Antibody Fv design against quinol monooxygenase

Target, quinol monooxygenase: MIIIHATFHVRQENRDLFQTESVPLITGSRMESGNIRYTLYEDPSDRNSFILVEEWKDEKAVQRHRQSAQVTAFMARADLLFDRPTAISCYSARKLPSE

Starting Fv, with heavy (HC) and light (LC) chains each numbered sequentially: VH: EVQLEESGGGLVTPGGSLRLSCAASGYTASALHMSWVRQTPEKRLEWVAFIYNLYNFKSYPDTVKGRFTISRDDAKNTLYLQMSSLQSEDTAMYYCTRRYTLKKEYWGRGTTLTVSS VL: QAVVTQESALTTSPGETVTLTCRSSTGAVTELNSANWVQEKPDHLFTGLIGATNNRLAGVPVRFSGSLIGGKAALTITGAQTEDEAIYFCALKYGTHWVFGGGTKLTVL

The two are predicted to dock like this:
């Protein structure tokens, strides 16, 4: 299982645009067969900071996702949205039993 | 202050390969995106490759897609352009660019590639 | 295959306001085209001026502004100065691809 954390900081004036543009990204990515989780969270202490939490079955699923139509559409607007470089962490993980 | 220095240009025969490098010095934070842009002998600017920090997303024009690969080494603060199957139309001055914030963008001074028989 | 068109040359005088335009073959230029403006001075000195249509980059004089006018991207120099004599390129984003215009040579006399 692959876990990805993508952290965004958006321009104040682009916050609404970012939230609007993230809907097709999230919806489309959740329909991919290799997707386990794809959820955007807002930082309650800084409303312009967000984390996207992704979980994928394997590296092949991640590669297909990176080339998807919804990612490409989102990247067409990247110049408008962010005022800082995004931070991305990628982990190979095994889900532990919940006992 | 950030300074960008391209290197690795030279004279290559058609079908050859070459790797360009762009080292950044001074302030070395992660960039929002980085690119290679070339100026042809006819003085036209052409985008050659983009890499975004987000998703490590790479984009190329059709003229170089499959022949050129952009990559980065964050530990060395260096951007690369691997070029193969070079053609005479690839002759140009190659510039690297970096955008660190919405307000901070830097251009290098360029490195010359000549593809000639 | 998009073509980006700029005036080939414009002449202005110190203190005058001049506007350079950037037109798309595919239709009206919008904020989605993320217009960028770059200045070239001798010897191959490139300086970014404007990103994302109207976002003036750090260190760029306030006399430079970017906008959308009449379905085109525009670079306006309010109160042109002799040091503004240069070649100005625009670039428009189409999806994840970028296309440069042919450049406008601005002469300040």
């Amino acid at each position: 299982m692959i876990i990805i954390h993508a952290t965004f900081h958006v321009r104040q004036e682009n916050r609404d645009l970012f939230q609007t543009e993230s809907v097709p990204l999230i919806t489309g990515s959740r329909m991919e067969s290799g997707n386990i989780r794809y959820t955007l969270y807002e930082d309650p202490s800084d409303r312009n900071s967000f984390i996207l939490v992704e979980e994928w079955k394997d590296e092949k699923a991640v590669q297909r996702h990176r080339q998807s139509a919804q990612v490409t559409a989102f990247m067409a607007r990247a110049d408008l949205l962010f005022d800082r470089p995004t931070a991305i962490s990628c982990y190979s993980a095994r889900k532990l039993p919940s006992e | 202050e950030v300074q960008l220095e391209e290197s690795g240009g030279g004279l290559v025969t058609p079908g050859g390969s070459l790797r360009l490098s762009c080292a950044a010095s001074g302030y070395t934070a992660s960039a929002l995106h980085m690119s290679w842009v070339r100026q042809t002998p006819e003085k036209r600017l052409e985008w050659v490759a983009f890499i975004y920090n987000l998703y490590n997303f790479k984009s190329y024009p059709d003229t170089v897609k499959g022949r050129f690969t952009i990559s980065r080494d964050d530990a060395k603060n260096t951007l690369y352009l691997q070029m193969s199957s070079l053609q005479s139309e690839d002759t140009a001055m190659y510039y690297c660019t970096r955008r660190y914030t919405l307000k901070k963008e830097y251009w290098g001074r360029g490195t010359t590639l000549t593809v000639s028989s | 295959q998009a073509v980006v068109t700029q005036e080939s040359a414009l002449t202005t005088s110190p203190g005058e306001t001049v506007t350079l335009t950037c037109r798309s073959s595919t239709g009206a230029v919008t904020e989605l085209n993320s217009a960028n403006w770059v200045q070239e001075k001798p010897d191959h000195l490139f300086t970014g001026l404007i990103g994302a249509t109207n976002n003036r980059l750090a260190g760029v004089p306030v006399r430079f502004s970017g906008s959308l006018i009449g379905g085109k991207a525009a670079l306006t120099i309010t109160g042109a100065q002799t040091e503004d004599e240069a070649i100005y390129f625009c670039a428009l984003k189409y999806g994840t691809h970028w296309v440069f215009g042919g450049g406008t040579k601005l002469t300040v006399l």

All structures and binding outcomes here are computer predictions, not measurements.

Step 1 swapped HC serine 30 to proline, tyrosine 55 to lysine and tyrosine 100 to tryptophan. The variant's affinity was estimated to be far lower than that of the starting design, which remained the running best. HC Tyr55 had hydrogen-bonded to target Tyr38 and packed against Arg66, Val71 and Met75, while the other two only grazed Pro85. Losing that ring was a plausible cause, but the swaps came together and the variant could not be placed reliably.

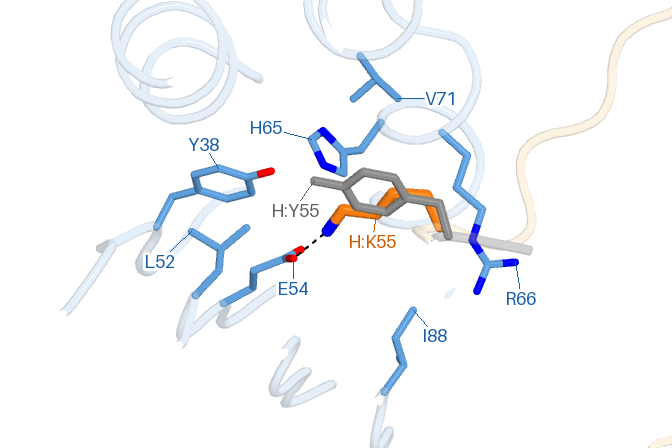
HC tyrosine 55 to lysine near target Tyr38, Arg66 and Val71, with the old side chain gray, the new one orange and target residues blue. Dashes in these pictures mark polar contacts in a single prediction; the discussion ignores those that don't recur across predictions.

Step 2 swapped HC tyrosine 55 to phenylalanine. Per the model, this probably boosted affinity greatly, and it became the running best. The hydrogen bond to target Tyr38 went, but the ring kept Val71 and Met75 and added Leu25 and His65, while its backbone hydrogen-bonded to Arg66. This largely nonpolar pocket apparently suited a ring without a hydroxyl, which is costly to bury.

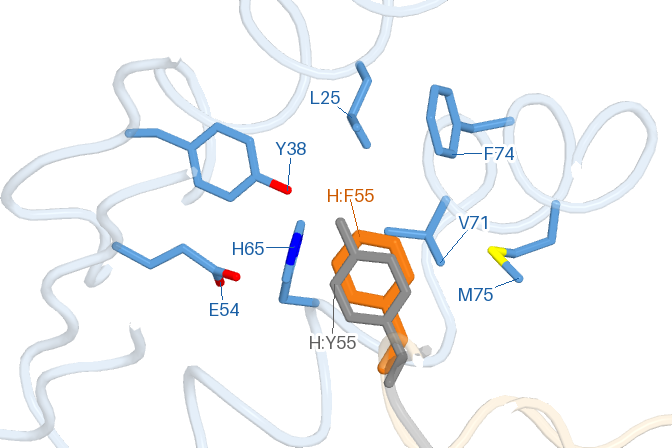
HC tyrosine 55 to phenylalanine among target Leu25, Tyr38, His65, Val71 and Met75.

Step 3 swapped LC serine 34 to alanine. The computed call was better, and the swap was kept. Both residues only brushed target Asp79 and Leu80, but HC His33 gained a hydrogen bond to Asp79 and HC Tyr52 began packing against it. The benefit may have been indirect, with the aspartate settling better against the HC.

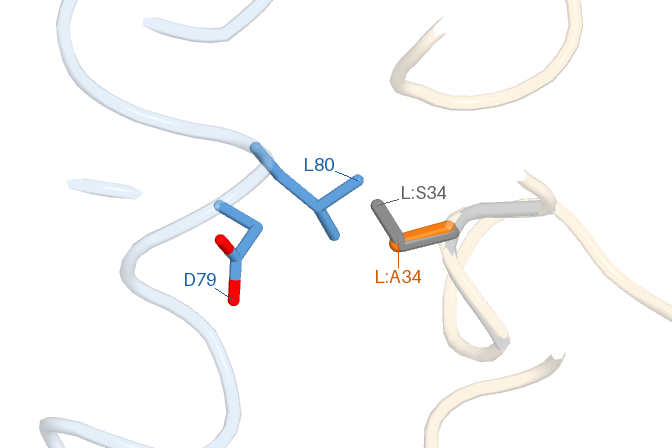
LC serine 34 to alanine beside target Asp79 and Leu80.

Step 4 swapped HC asparagine 53 to serine, HC phenylalanine 57 to serine and LC alanine 52 to arginine. The predicted effect on affinity was severely detrimental, and none was kept. HC Asn53 had hydrogen-bonded to the target Thr86 backbone, and HC Phe57 had covered Val71, Thr72 and Met75. LC Ala52 had sat loosely by target Arg11, Asp79 and Leu80. No dependable pose emerged to show which swap mattered most.

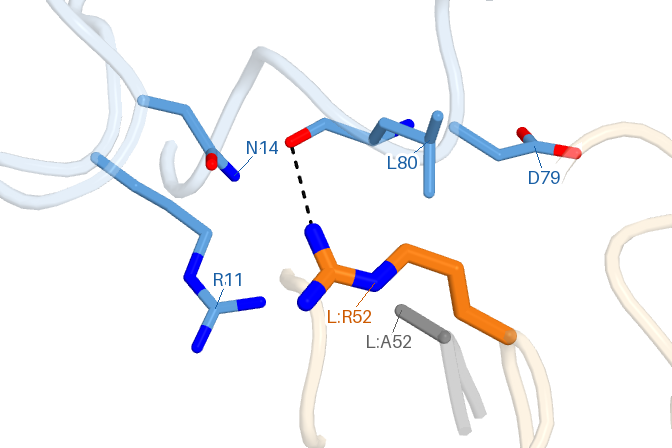
LC alanine 52 to arginine near target Arg11, Asp79 and Leu80.

Step 5 swapped HC serine 30 to glutamine, LC glutamate 31 to serine and LC leucine 32 to arginine. Modelled binding came out weaker than for the running best, which stood. The first two positions stayed peripheral, and HC Leu54 picked up target Phe74. LC Arg32 packed on target Arg77 as the leucine had, but brought two positive charges together. Repulsion was a likely explanation, though it was not tested alone.

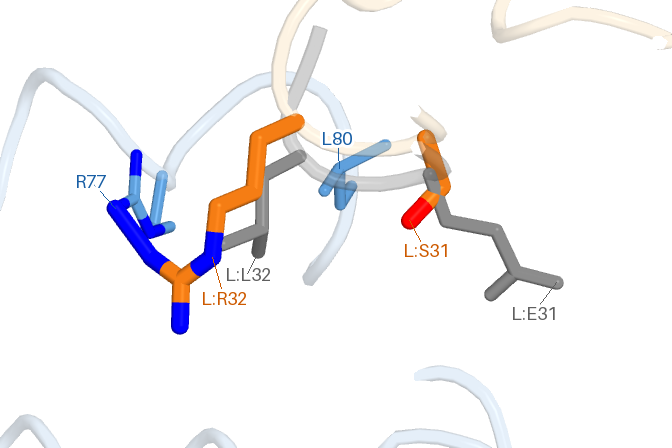
LC leucine 32 to arginine and glutamate 31 to serine, with target Arg77 and Leu80.

Step 6 swapped HC serine 30 to histidine, LC alanine 34 to threonine and LC asparagine 55 to isoleucine. Predicted engagement with the target likely intensified, and all three entered the running best. LC Thr34 packed against target Asp79, which alanine had only brushed, while HC His30 stayed at the edge of Pro85 and Thr86 and LC Ile55 just reached Arg11. Elsewhere, HC Leu102 gained a backbone-to-backbone hydrogen bond with target Asp83, and LC Trp98 lost its packing on Asp79. No single swap could be credited.

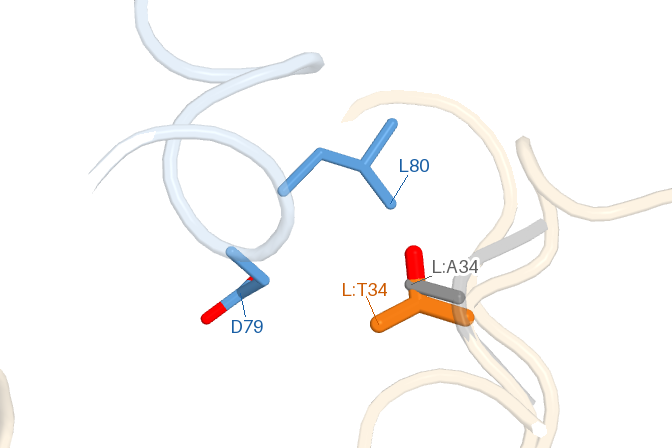
LC alanine 34 to threonine beside target Asp79 and Leu80.

Step 7 swapped LC threonine 96 to isoleucine. Affinity was estimated to be close to that of the running best, so threonine stayed. Isoleucine kept the contact with target Ala76 and added Thr72, suggesting that extra nonpolar bulk was tolerated here but earned little.

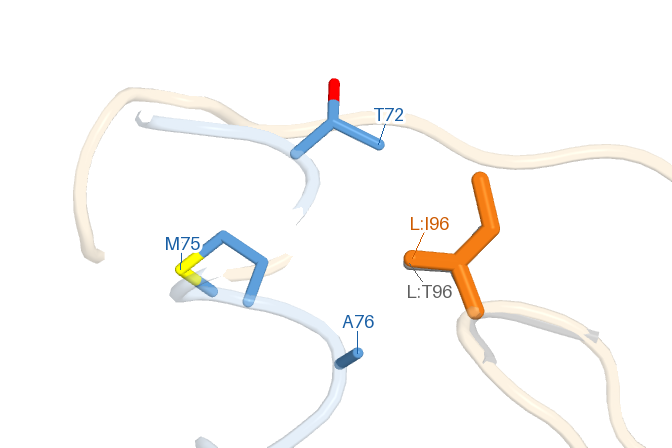
LC threonine 96 to isoleucine against target Thr72, Met75 and Ala76.

Step 8 swapped HC phenylalanine 55 to serine. Per the model, this probably lowered affinity sharply, and it was dropped. The variant had no trustworthy pose. Serine was presumably too small and polar to replace the ring's packing against target Leu25, His65, Val71 and Met75.

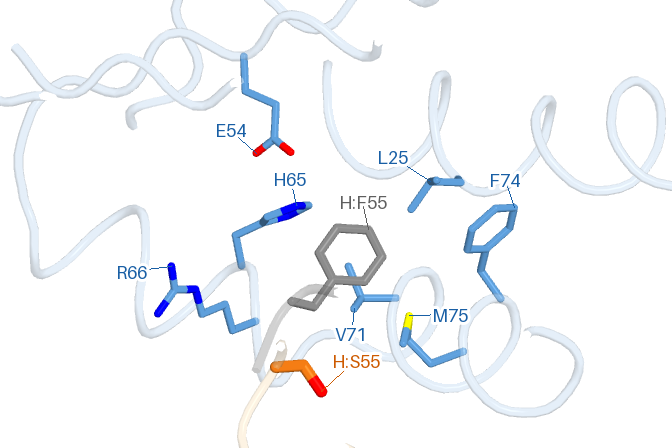
HC phenylalanine 55 to serine among target Leu25, His65, Val71 and Met75.

Step 9 swapped HC leucine 54 to asparagine. The prediction called it worse, and leucine was retained. Asparagine still touched target Met75 and Phe82 and added a hydrogen bond to Thr86, but lost Phe8. The HC Leu102 bond to target Asp83 also disappeared. A new polar contact seemingly did not repay putting an amide among hydrophobic side chains.

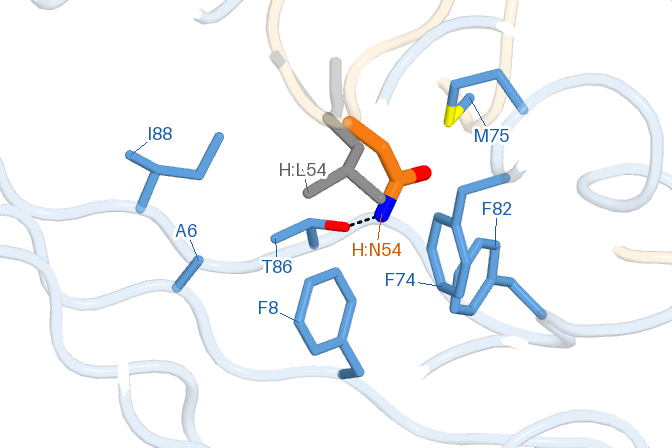
HC leucine 54 to asparagine near target Phe8, Met75, Phe82 and Thr86.

Step 10 swapped HC phenylalanine 55 to asparagine. The expected effect on affinity was strongly detrimental, and the running best was unchanged. As with serine, the complex could not be modelled with confidence, consistent with this pocket needing a large, nonpolar occupant.

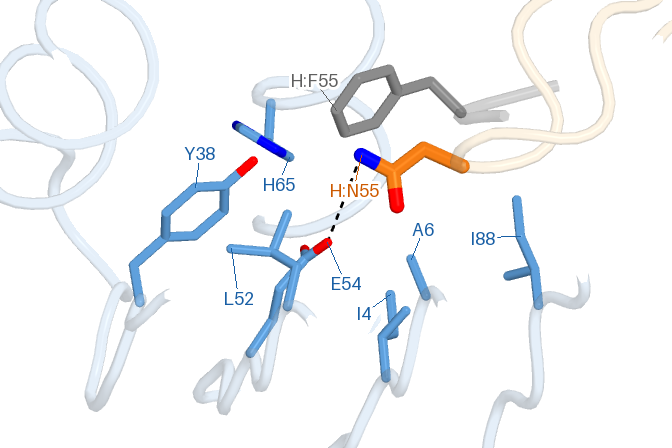
HC phenylalanine 55 to asparagine near target Tyr38, Glu54 and His65.

Step 11 swapped HC leucine 32 to isoleucine. Computed binding came out weaker than for the running best, so leucine stayed. Both isomers packed on target Arg84 and Pro85, so the direct contacts did not explain the result. The HC Leu102 bond to target Asp83 was lost again, perhaps because the altered branching shifted the fit along this target loop.

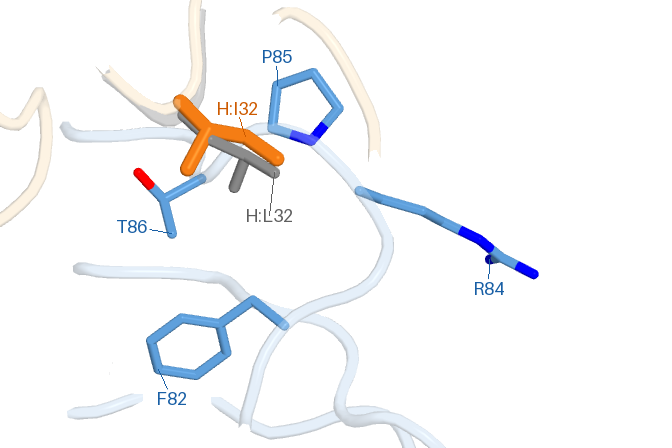
HC leucine 32 to isoleucine against target Arg84 and Pro85.

Step 12 swapped HC asparagine 53 to glycine. Engagement with the target likely faded in the model, and the swap was discarded. Glycine lost the hydrogen bond to the target Thr86 backbone and only skimmed Thr86 and Ile88. The amide had probably helped hold the HC loop in place, and glycine may also have made that loop more flexible.

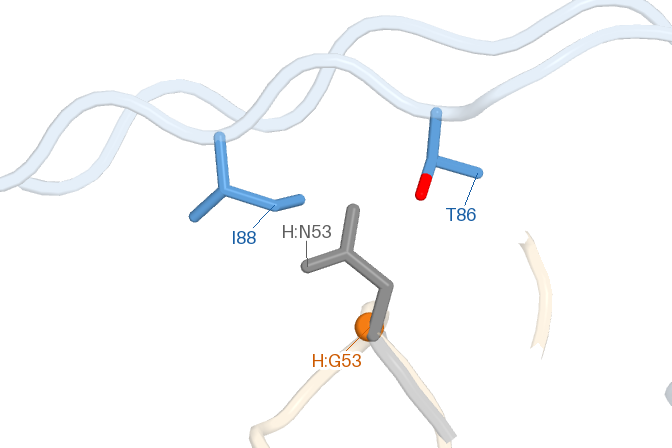
HC asparagine 53 to glycine beside target Thr86 and Ile88.

Step 13 swapped HC asparagine 53 to serine, HC phenylalanine 57 to asparagine and LC threonine 96 to valine. Estimated affinity was far below that of the running best, and none was carried forward. HC Ser53 missed the bond to target Thr86, and HC Asn57 made only glancing contact where the ring had covered Val71, Thr72 and Met75. LC Val96 moved from target Ala76 to Thr72 and Met75. HC Asn56 gained packing on target Arg66, but HC Tyr52 lost its hold on Asp79 and HC Leu102 its bond to Asp83. The two HC swaps looked the likelier causes, though neither was isolated.

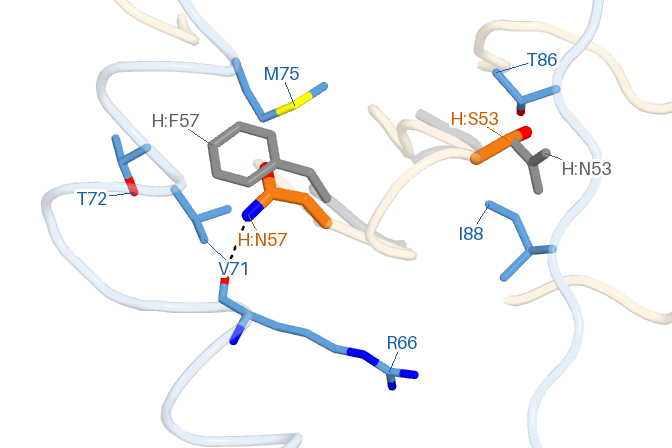
HC phenylalanine 57 to asparagine and asparagine 53 to serine, with target Val71, Thr72, Met75 and Thr86.

Step 14 swapped LC threonine 34 to aspartate. According to the model, this probably cut affinity substantially, and threonine was kept. The new carboxylate packed on target Leu80 but lay close to Asp79, where like charges presumably repelled. LC Thr96 gained contact with target Met75, while the HC Leu102 bond to Asp83 was lost.

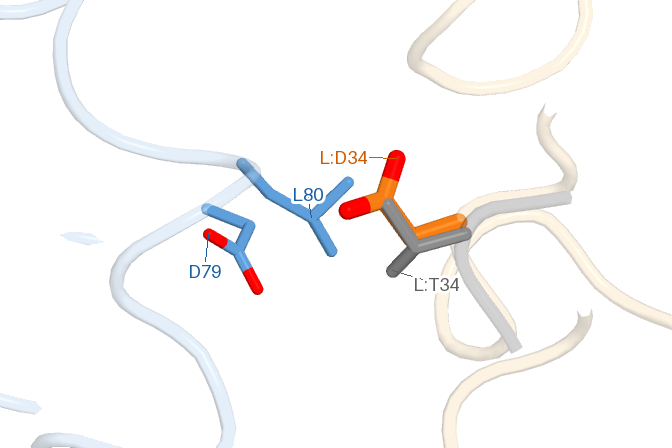
LC threonine 34 to aspartate beside target Asp79 and Leu80.

Step 15 swapped HC histidine 33 to glycine, tyrosine 52 to glutamate and phenylalanine 55 to tyrosine. The computed call was much worse, and the running best stood. HC Tyr52 had packed on target Met75, Ala78 and Asp79 and hydrogen-bonded to Asp79, which HC His33 by then only grazed. Glutamate may have repelled that aspartate, and the third swap undid step 2. Without a reliable pose, the blame could not be divided.

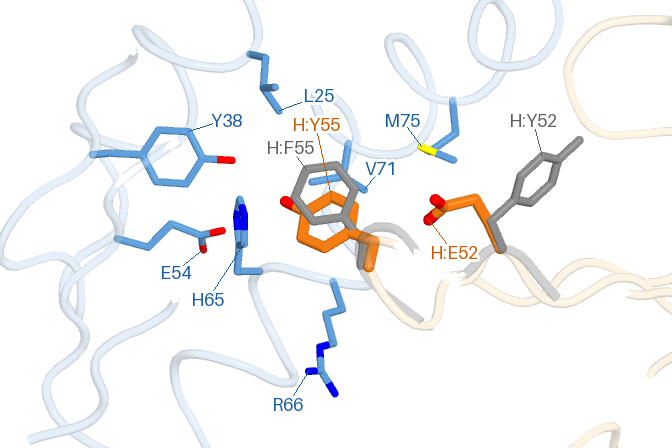
HC phenylalanine 55 to tyrosine and tyrosine 52 to glutamate, laid onto the earlier design's pose near target Tyr38, Val71 and Met75.

Step 16 swapped LC glutamate 31 to methionine. No real effect on affinity was expected, and glutamate stayed. Either residue made only marginal contact with target Leu80, which probably explained why removing the charge mattered so little.

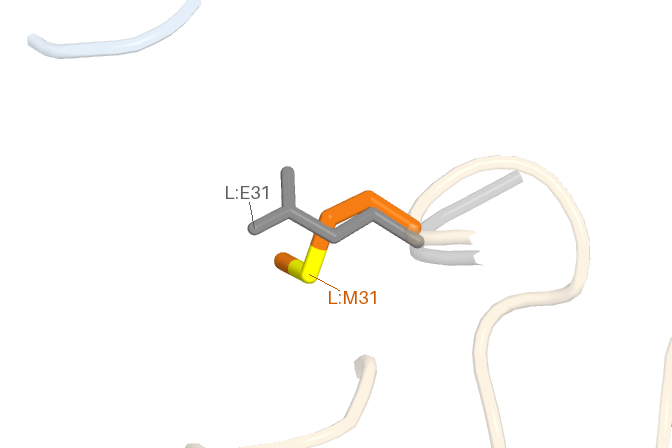
LC glutamate 31 to methionine, with no target residue close enough to draw.

Step 17 swapped HC phenylalanine 55 to tryptophan. Predicted binding came out weaker than for the running best, and phenylalanine was retained. The indole kept target Leu25, Val71 and Met75, added packing on Arg66 and Phe74, and hydrogen-bonded to Glu54, while LC Thr96 picked up Met75. However, it lost target His65 and the backbone bond to Arg66. The pocket seemed to accept a larger ring but fit phenylalanine better.

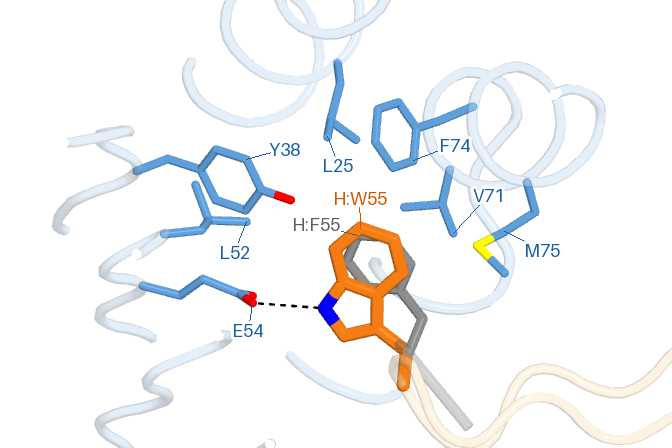
HC phenylalanine 55 to tryptophan among target Leu25, Glu54, Val71, Phe74 and Met75.

The best design overall came from step 6, with a confidently modelled interface and predicted binding far stronger than at the start. Its net swaps were HC serine 30 to histidine, HC tyrosine 55 to phenylalanine, LC serine 34 to threonine and LC asparagine 55 to isoleucine.

Final design: VH: EVQLEESGGGLVTPGGSLRLSCAASGYTAHALHMSWVRQTPEKRLEWVAFIYNLFNFKSYPDTVKGRFTISRDDAKNTLYLQMSSLQSEDTAMYYCTRRYTLKKEYWGRGTTLTVSS VL: QAVVTQESALTTSPGETVTLTCRSSTGAVTELNTANWVQEKPDHLFTGLIGATNIRLAGVPVRFSGSLIGGKAALTITGAQTEDEAIYFCALKYGTHWVFGGGTKLTVL

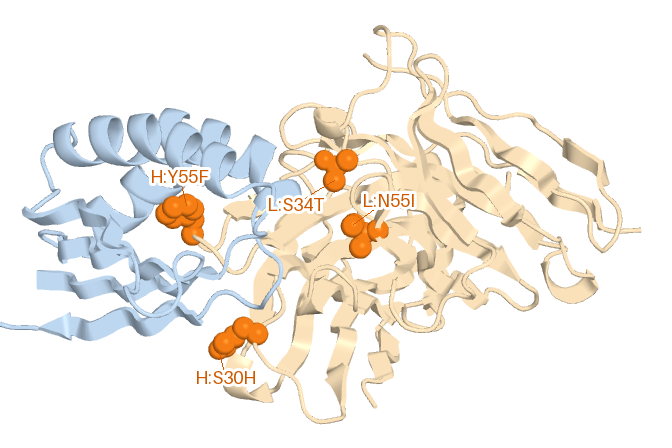
The whole final complex, with the target pale blue, the binder pale orange and side chains that differ from the start as orange spheres.

The predictions favored a hydrophobic HC loop set against the target surface around Met75. At its center was HC Phe55, in the pocket of Leu25, His65, Val71 and Met75, where tyrosine and tryptophan were inferior and small polar residues fared very badly. Beside it, they favored leucine at HC 54 against target Phe8 and Phe82, and asparagine at HC 53 to bond with the Thr86 backbone. The rings of HC Tyr52 and Phe57 also looked worth keeping, though they were only replaced in combinations.

Target Asp79 was a second focus, held by a hydrogen bond from HC Tyr52, a salt bridge from LC Lys93 and packing from a small, uncharged residue at LC 34. Along target Asp83 to Pro85, the models preferred leucine to isoleucine at HC 32, and several weaker variants lost the backbone bond from HC Leu102. LC 31 and 96 appeared tolerant. The predictions argued against negative charge beside target Asp79, against trading hydrophobic packing for a hydrogen bond and, less certainly, against positive charge beside target Arg77.